The starting design is a 63-residue minibinder that lays its first strand, a loop and its first helix against a largely helical face of a bacterial DUF2620 domain-containing protein.

Target sequence: MQLNGKGVLNKMIRIAVGGAIDKAKIAEIIRKIGGEAVDVKIMSDIEAAMAVKNGNADYYIGACATGGGGALALAMALIGAAKCATVSMPGKPPQSENVRKAVKEGKVAFGFTNDHIEKAVPMIVNAILNNKEE

Starting design: SNLLEYLDFEVELFPGFDVDAVAEIITDELIDEYGDDDDDTEVIVDIEEDGRTLRVRLYKYKN

Predicted structure:
Amino acid sequence: MQLNGKGVLNKMIRIAVGGAIDKAKIAEIIRKIGGEAVDVKIMSDIEAAMAVKNGNADYYIGACATGGGGALALAMALIGAAKCATVSMPGKPPQSENVRKAVKEGKVAFGFTNDHIEKAVPMIVNAILNNKEE
Amino acid sequence: SNLLEYLDFEVELFPGFDVDAVAEIITDELIDEYGDDDDDTEVIVDIEEDGRTLRVRLYKYKN
């Protein structure tokens, strides 16, 4: 058992990677940024959405090849649109302030277009990690 | 043929969603995720009696 400097047990944030495309790349970026703080699992999109709905994952992150909103179709149907954030769309790049606000508001599912992976995924993971600090 | 993959689960949708449209999305997603040219993949999505719970089954067999 390992404690951080604030007496918090080594509790990992559970992230389900769904969406349509580039799941391994997304997972690699999440692990690189989150390190020991995150537990990342790649799933089919429906299984990732279910994991969050059922409390078996804390967050859903997924990309779509044709549009950022498309990655969230199942997540919205299962988890509810109020808990989902479209991080980017074709022609609308991700903005870190919007991502941070979404996480602070309690959103748990994040969708984006796969050409934004390199910017969107770090923004999402950093926002999640900063929110855990209380 | 040997069974390679098997899924069987239920999921309840939030109100206001077209259950038939969501069932079609799930079917397409699972065929894309699990399907390939060398194996047979079957996805069955049934709408339960409550009209908003879907039972999702996937069978993947080796040819």

The binder's Phe9, Val11, Ile25, Ile26 and Leu30 cover a hydrophobic patch formed by target Ile46, Met50, Leu74 and Leu78. On one side, its loop meets target Met76 to Gly80. On the other, its Glu29, Glu33 and Tyr34 face target Lys23, Ser44, Asp45 and Glu47.

All structures and binding effects here are computed estimates that would need experimental confirmation. Each trial alters the best design so far, called the reference, which changes only where stated.

## Trial 1: F14Q + E48Q

Loop residue Phe14 rests against target Leu78, Ile79 and Gly80 and shares a backbone hydrogen bond with Ala77, while the binder's Glu48 makes no lasting contact. Incorporating F14Q + E48Q is predicted to boost affinity, and the variant becomes the reference. Gln14 keeps the backbone bond and adds one to the backbone of target Leu78. A polar amide may suit this helix end, although Gln48 could also contribute.

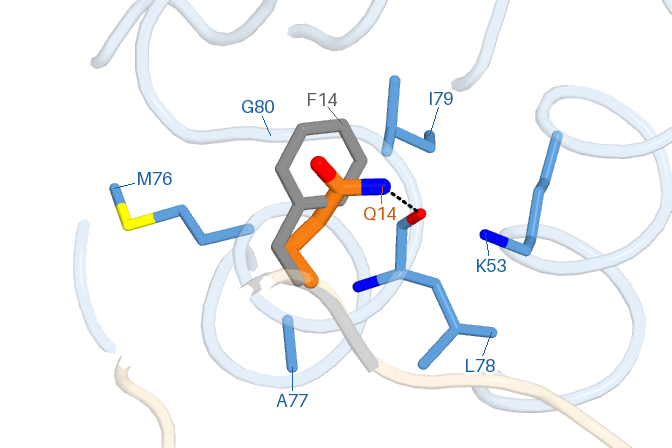
F14Q beside target Ala77 to Gly80, with the old side chain gray, the new one orange and target residues blue. In every panel, a dashed line is a polar contact in that particular model; the text follows the consensus of the predictions, so the two can differ.

## Trial 2: E33H

Glu33, in the first helix, forms a salt bridge with target Lys23 and touches Ser44. With E33H, the reference is predicted to be far outperformed, so the replacement is carried forward. His33 hydrogen-bonds to target Lys23 and the Ser44 backbone and reaches Met43, while the binder's Glu29 takes over the salt bridge. The ring probably offers useful surface as well as polar atoms.

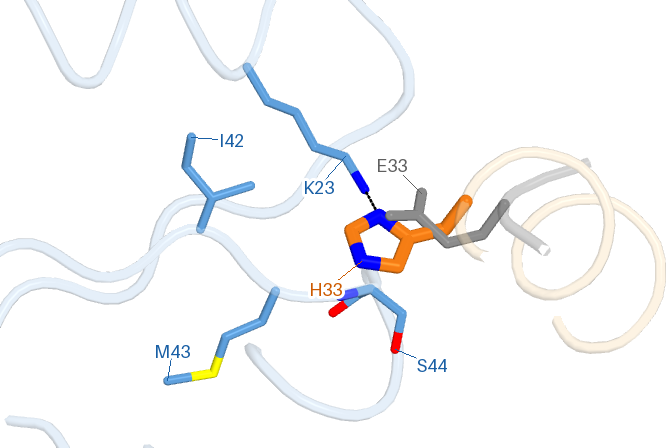
E33H near target Lys23, Met43 and Ser44.

## Trial 3: V11L + F17L

Strand residue Val11 contacts target Met50 and Leu78, and loop residue Phe17 covers target Met76 and Ala77. The main point about V11L + F17L is that it greatly weakens the predicted interaction. The variant cannot be placed reliably on the target, so no contacts explain the loss.

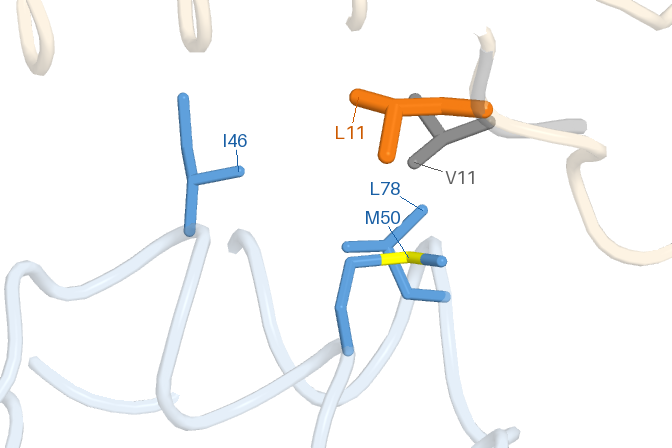
V11L near target Ile46, Met50 and Leu78.

## Trial 4: V11L + V22Y

Val11 is replaced again, now with helix residue Val22, which only grazes target Leu74 and Ala77. For V11L + V22Y, predicted affinity falls sharply. Leu11 reaches target Ile46, and Tyr22 bonds to the target's Ala73 backbone. However, the binder's Phe9 loses target Met50 and its Glu29 loses the salt bridge, suggesting that the added bulk displaces existing contacts.

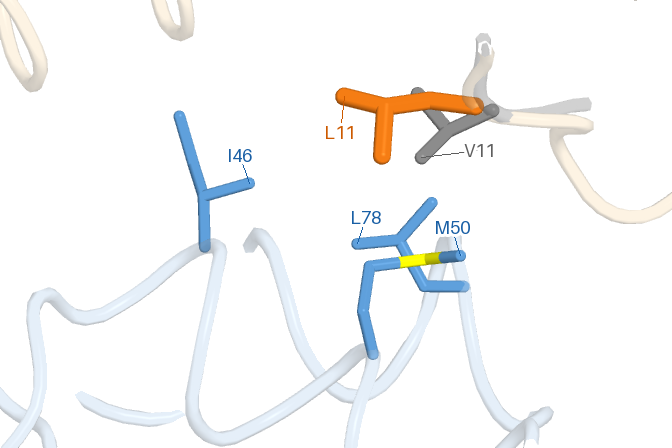
V11L with target Ile46, Met50 and Leu78.

## Trial 5: F9Y + E29L

Strand residue Phe9 lies on target Ile46 and Met50, while helix residue Glu29 pairs with target Lys23 and bonds to the Asp45 backbone. Relative to the reference, F9Y + E29L makes the modelled interaction much weaker. Tyr9 trades target Ile46 for Glu47, and Leu29 touches target Asp45 and Leu74 but cannot make either polar link. Either change could be responsible.

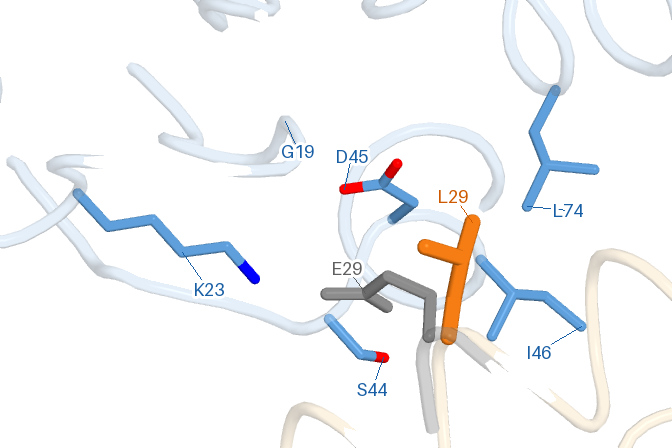
E29L among target Lys23, Ser44, Asp45 and Leu74.

## Trial 6: Q14D + H33E

Gln14 bonds to the target backbone at Ala77 and Leu78, and His33 to target Lys23 and Ser44. Against the target, Q14D + H33E is expected to perform far worse than the reference. No dependable binding arrangement emerges. Adding negative charge at both edges of the interface may be costly, but the two effects cannot be separated here.

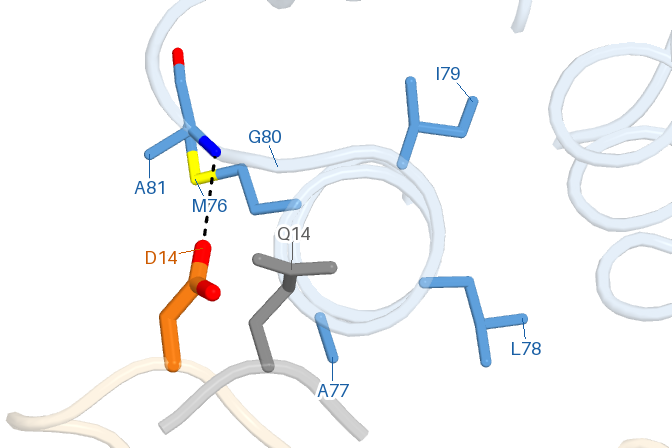
Q14D beside target Ala77 to Gly80.

## Trial 7: V11L + Y34S

Val11 sits against target Met50 and Leu78, and helix residue Tyr34 both touches and hydrogen-bonds to target Glu47. Incorporating V11L + Y34S is predicted to reduce affinity greatly, and the binder's placement becomes uncertain. Serine may be too short to reach that glutamate. Leu11 is also suspect, having accompanied a large loss each time, though never tested alone.

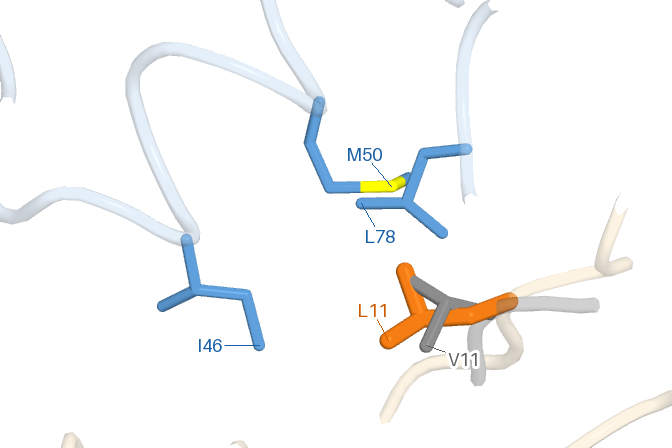
V11L beside target Ile46, Met50 and Leu78.

## Trial 8: I25L + Y34R

In the helix, Ile25 contacts target Leu74 and Tyr34 engages target Glu47. If I25L + Y34R is made, the reference is predicted to remain much the better binder. Leu25 keeps its partner and Arg34 forms a salt bridge with target Glu47, which the binder's Leu7 no longer touches. A flexible charged chain may substitute poorly for the ring, though Leu25 could share responsibility.

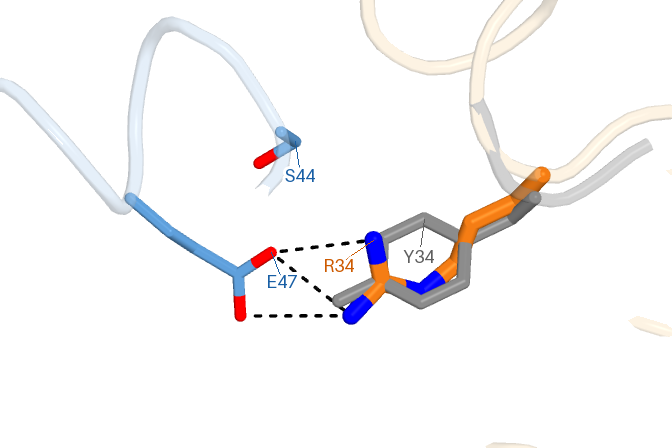
Y34R near target Ser44 and Glu47.

## Trial 9: E12K + E29D

Strand residue Glu12 bonds through its backbone to target Lys53, and Glu29 engages target Lys23, Ser44 and Asp45. The notable feature of E12K + E29D is that it strengthens the predicted interaction, making this the new reference. Lys12 keeps the backbone bond. Asp29 gives up the salt bridge but bonds to the backbone of both target Asp45 and Ile46 and touches Leu74. That fit may outweigh the like charge of target Asp45 nearby.

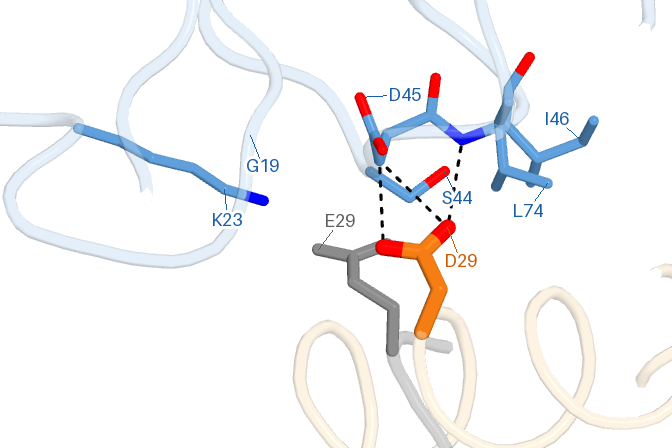
E29D among target Lys23, Ser44, Asp45, Ile46 and Leu74.

## Trial 10: I25M

Ile25 touches target Leu74. For the I25M variant, predicted affinity stays about level. Met25 keeps that contact and extends to target Ala73, so this position apparently accepts either hydrophobic shape.

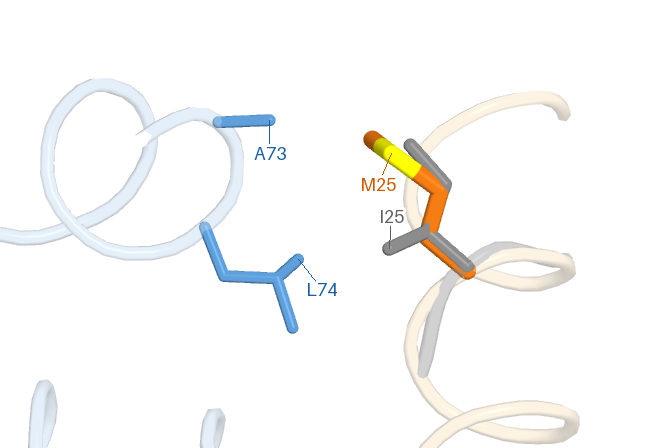
I25M beside target Ala73 and Leu74.

## Trial 11: I25M + K62R

The same replacement over target Leu74 is combined with one at Lys62, a third-strand residue outside the interface. Relative to the reference, I25M + K62R makes the modelled interaction neither stronger nor weaker. Met25 again reaches target Ala73, and Arg62 finds no partner.

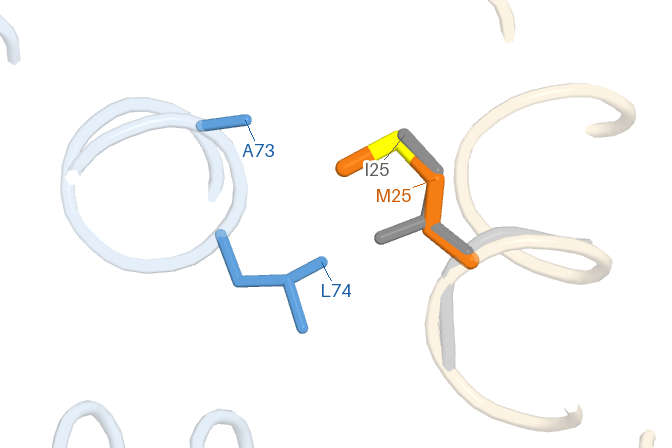
I25M near target Ala73 and Leu74.

## Trial 12: V19P + I31Q

Helix residues Val19 and Ile31 have no persistent contact with the target. V19P + I31Q is expected to perform on par with the reference. Neither new residue joins the interface. The bond from the binder's Lys12 to target Lys53 disappears, suggesting that it is dispensable.

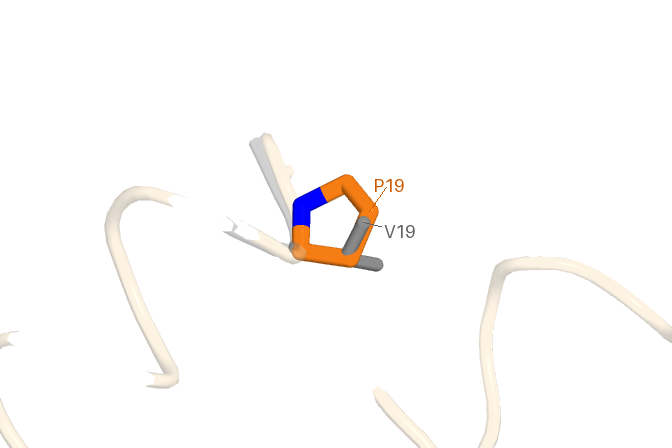
V19P, with no target residue near enough to draw.

## Trial 13: E10M

Glu10 lies between interface residues of the first strand but does not engage the target. Incorporating E10M is predicted to leave affinity essentially unaltered. Met10 is equally uninvolved, probably because strand side chains alternate in direction.

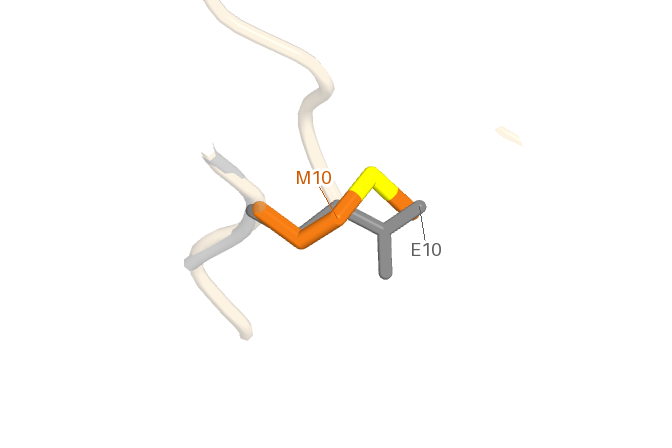
E10M, with no target residue close enough to show.

## Trial 14: I26V + D32E

In the helix, Ile26 contacts target Ile46 and Leu74, and Asp32 brushes target Ala20. With I26V + D32E, the reference is predicted to be roughly matched. Val26 retains both partners, so the smaller branched chain seems sufficient, while Glu32 makes no lasting contact.

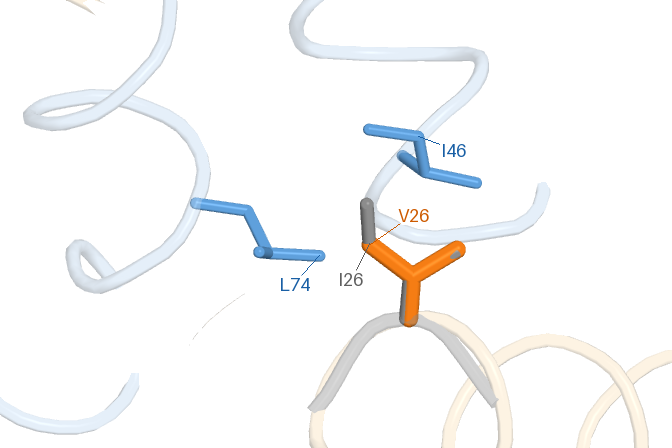
I26V against target Ile46 and Leu74.

## Trial 15: L30F + D32H

Helix residue Leu30 rests on target Ile46, and Asp32 skims target Ala20. The key point about L30F + D32H is that it markedly weakens the predicted interaction. Phe30 spreads to target Ser44 and Glu47, while His32 stays marginal. Crowding polar groups with a large ring is a plausible cause, though neither replacement is isolated.

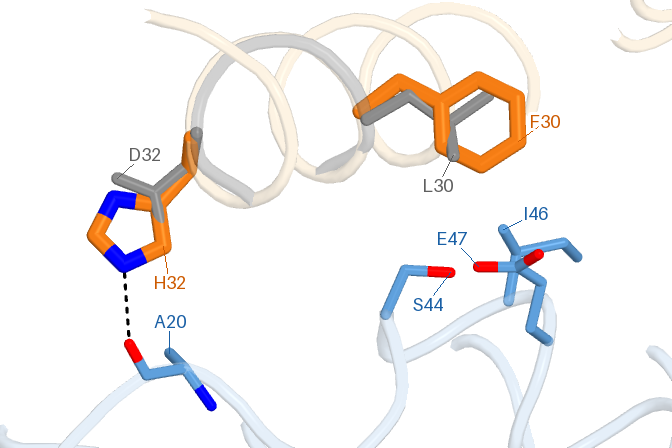
L30F + D32H near target Ala20, Ser44, Ile46 and Glu47.

## Trial 16: K12E + H33E

Lys12 bonds through its backbone to target Lys53, and His33 contacts target Lys23, Met43 and Ser44. For K12E + H33E, which restores both starting residues, predicted affinity falls. Glu12 keeps the backbone bond. Glu33 regains the salt bridge but loses target Met43, consistent with the advantage of histidine in trial 2.

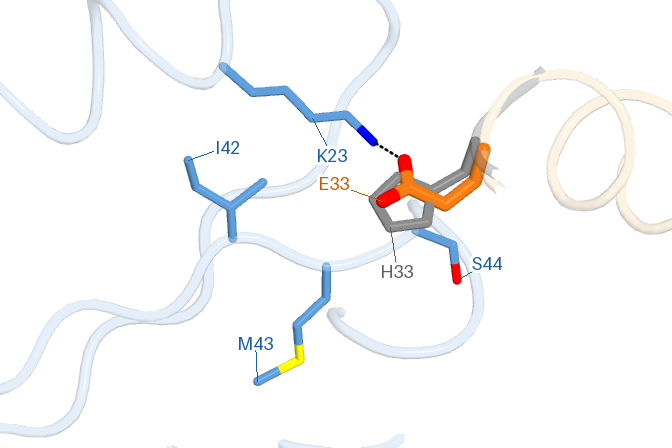
H33E near target Lys23, Met43 and Ser44.

## Trial 17: K12E + T27I

Lys12, bonded to target Lys53, is now replaced together with Thr27, a helix residue outside the interface. Relative to the reference, K12E + T27I leaves the modelled interaction about as strong. Glu12 retains the bond and Ile27 gains no contact. Charge at position 12 thus seems unimportant, pointing to Asp29 in trial 9 and Glu33 in trial 16 as the influential changes.

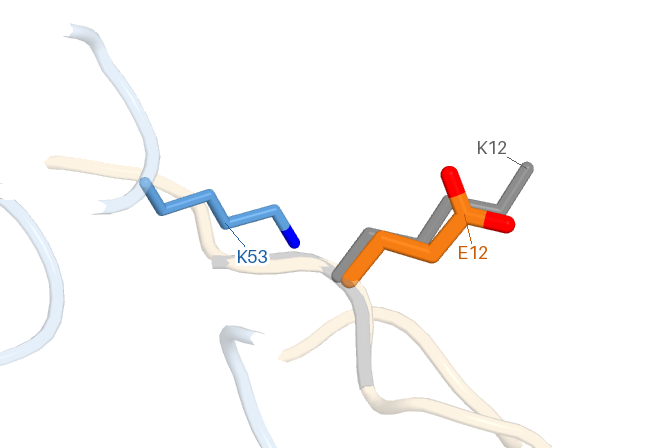
K12E beside target Lys53.

## Trial 18: L13H

Loop residue Leu13 lightly touches target Ala77 and Leu78. Against the target, L13H is expected to perform worse than the reference. His13 settles against target Ala77 alone. A polar ring may suit this nonpolar spot less well, but the contacts give no clear explanation.

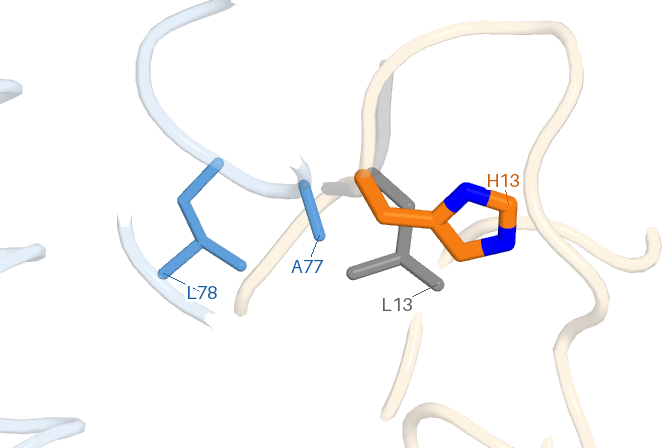
L13H near target Ala77 and Leu78.

## Trial 19: K12I

Lys12 meets target Lys53 through its backbone. Incorporating K12I is predicted to have little effect on affinity. Ile12 loses the bond and only grazes target Ala77 and Leu78, again suggesting a tolerant position.

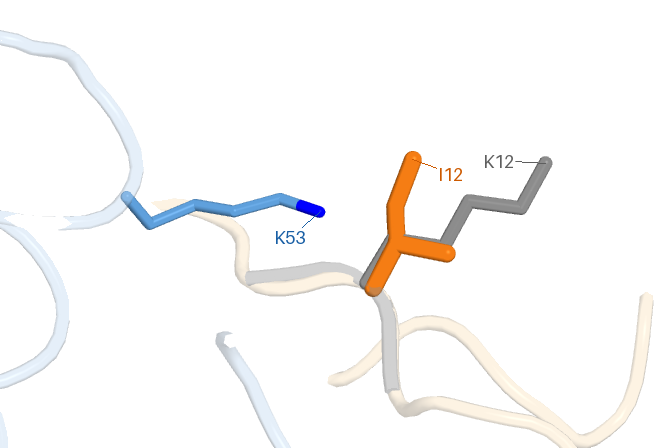
K12I near target Lys53.

## What the target favors

The best design overall comes from trial 9 and carries E12K + F14Q + E29D + E33H + E48Q. Its interface is confidently modelled, and it is predicted to bind far better than the start.

Final design: SNLLEYLDFEVKLQPGFDVDAVAEIITDDLIDHYGDDDDDTEVIVDIQEDGRTLRVRLYKYKN

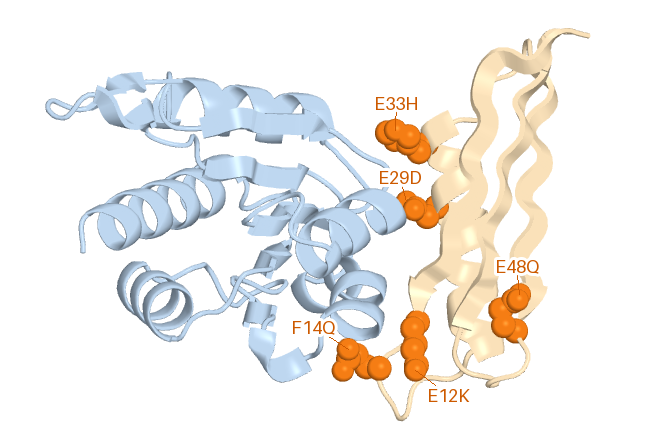
The final complex, with the target pale blue, the binder pale orange and side chains that differ from the start as orange spheres.

The predictions favor a closely fitted hydrophobic center. The binder's Phe9, Val11, Ile25, Ile26 and Leu30 cover target Ile46, Met50, Leu74 and Leu78, with its Phe17 over target Met76 and Ala77. Methionine at 25 and valine at 26 are tolerated. Added bulk at 9, 11, 22 or 30 appears best avoided, although that evidence comes only from paired replacements.

At the edges, the predictions favor specific hydrogen bonds over added salt bridges. Gln14 meets the target backbone at Ala77 and Leu78, Asp29 meets it at Asp45 and Ile46, and Tyr34 engages target Glu47. His33, against target Lys23, Met43 and Ser44, is the best-supported gain. Histidine at 13 and glutamate at 33 are disfavored, as, less certainly, are aspartate at 14, leucine at 17 or 29, and serine or arginine at 34. Position 12 and the noncontacting positions tested appear to allow considerable freedom.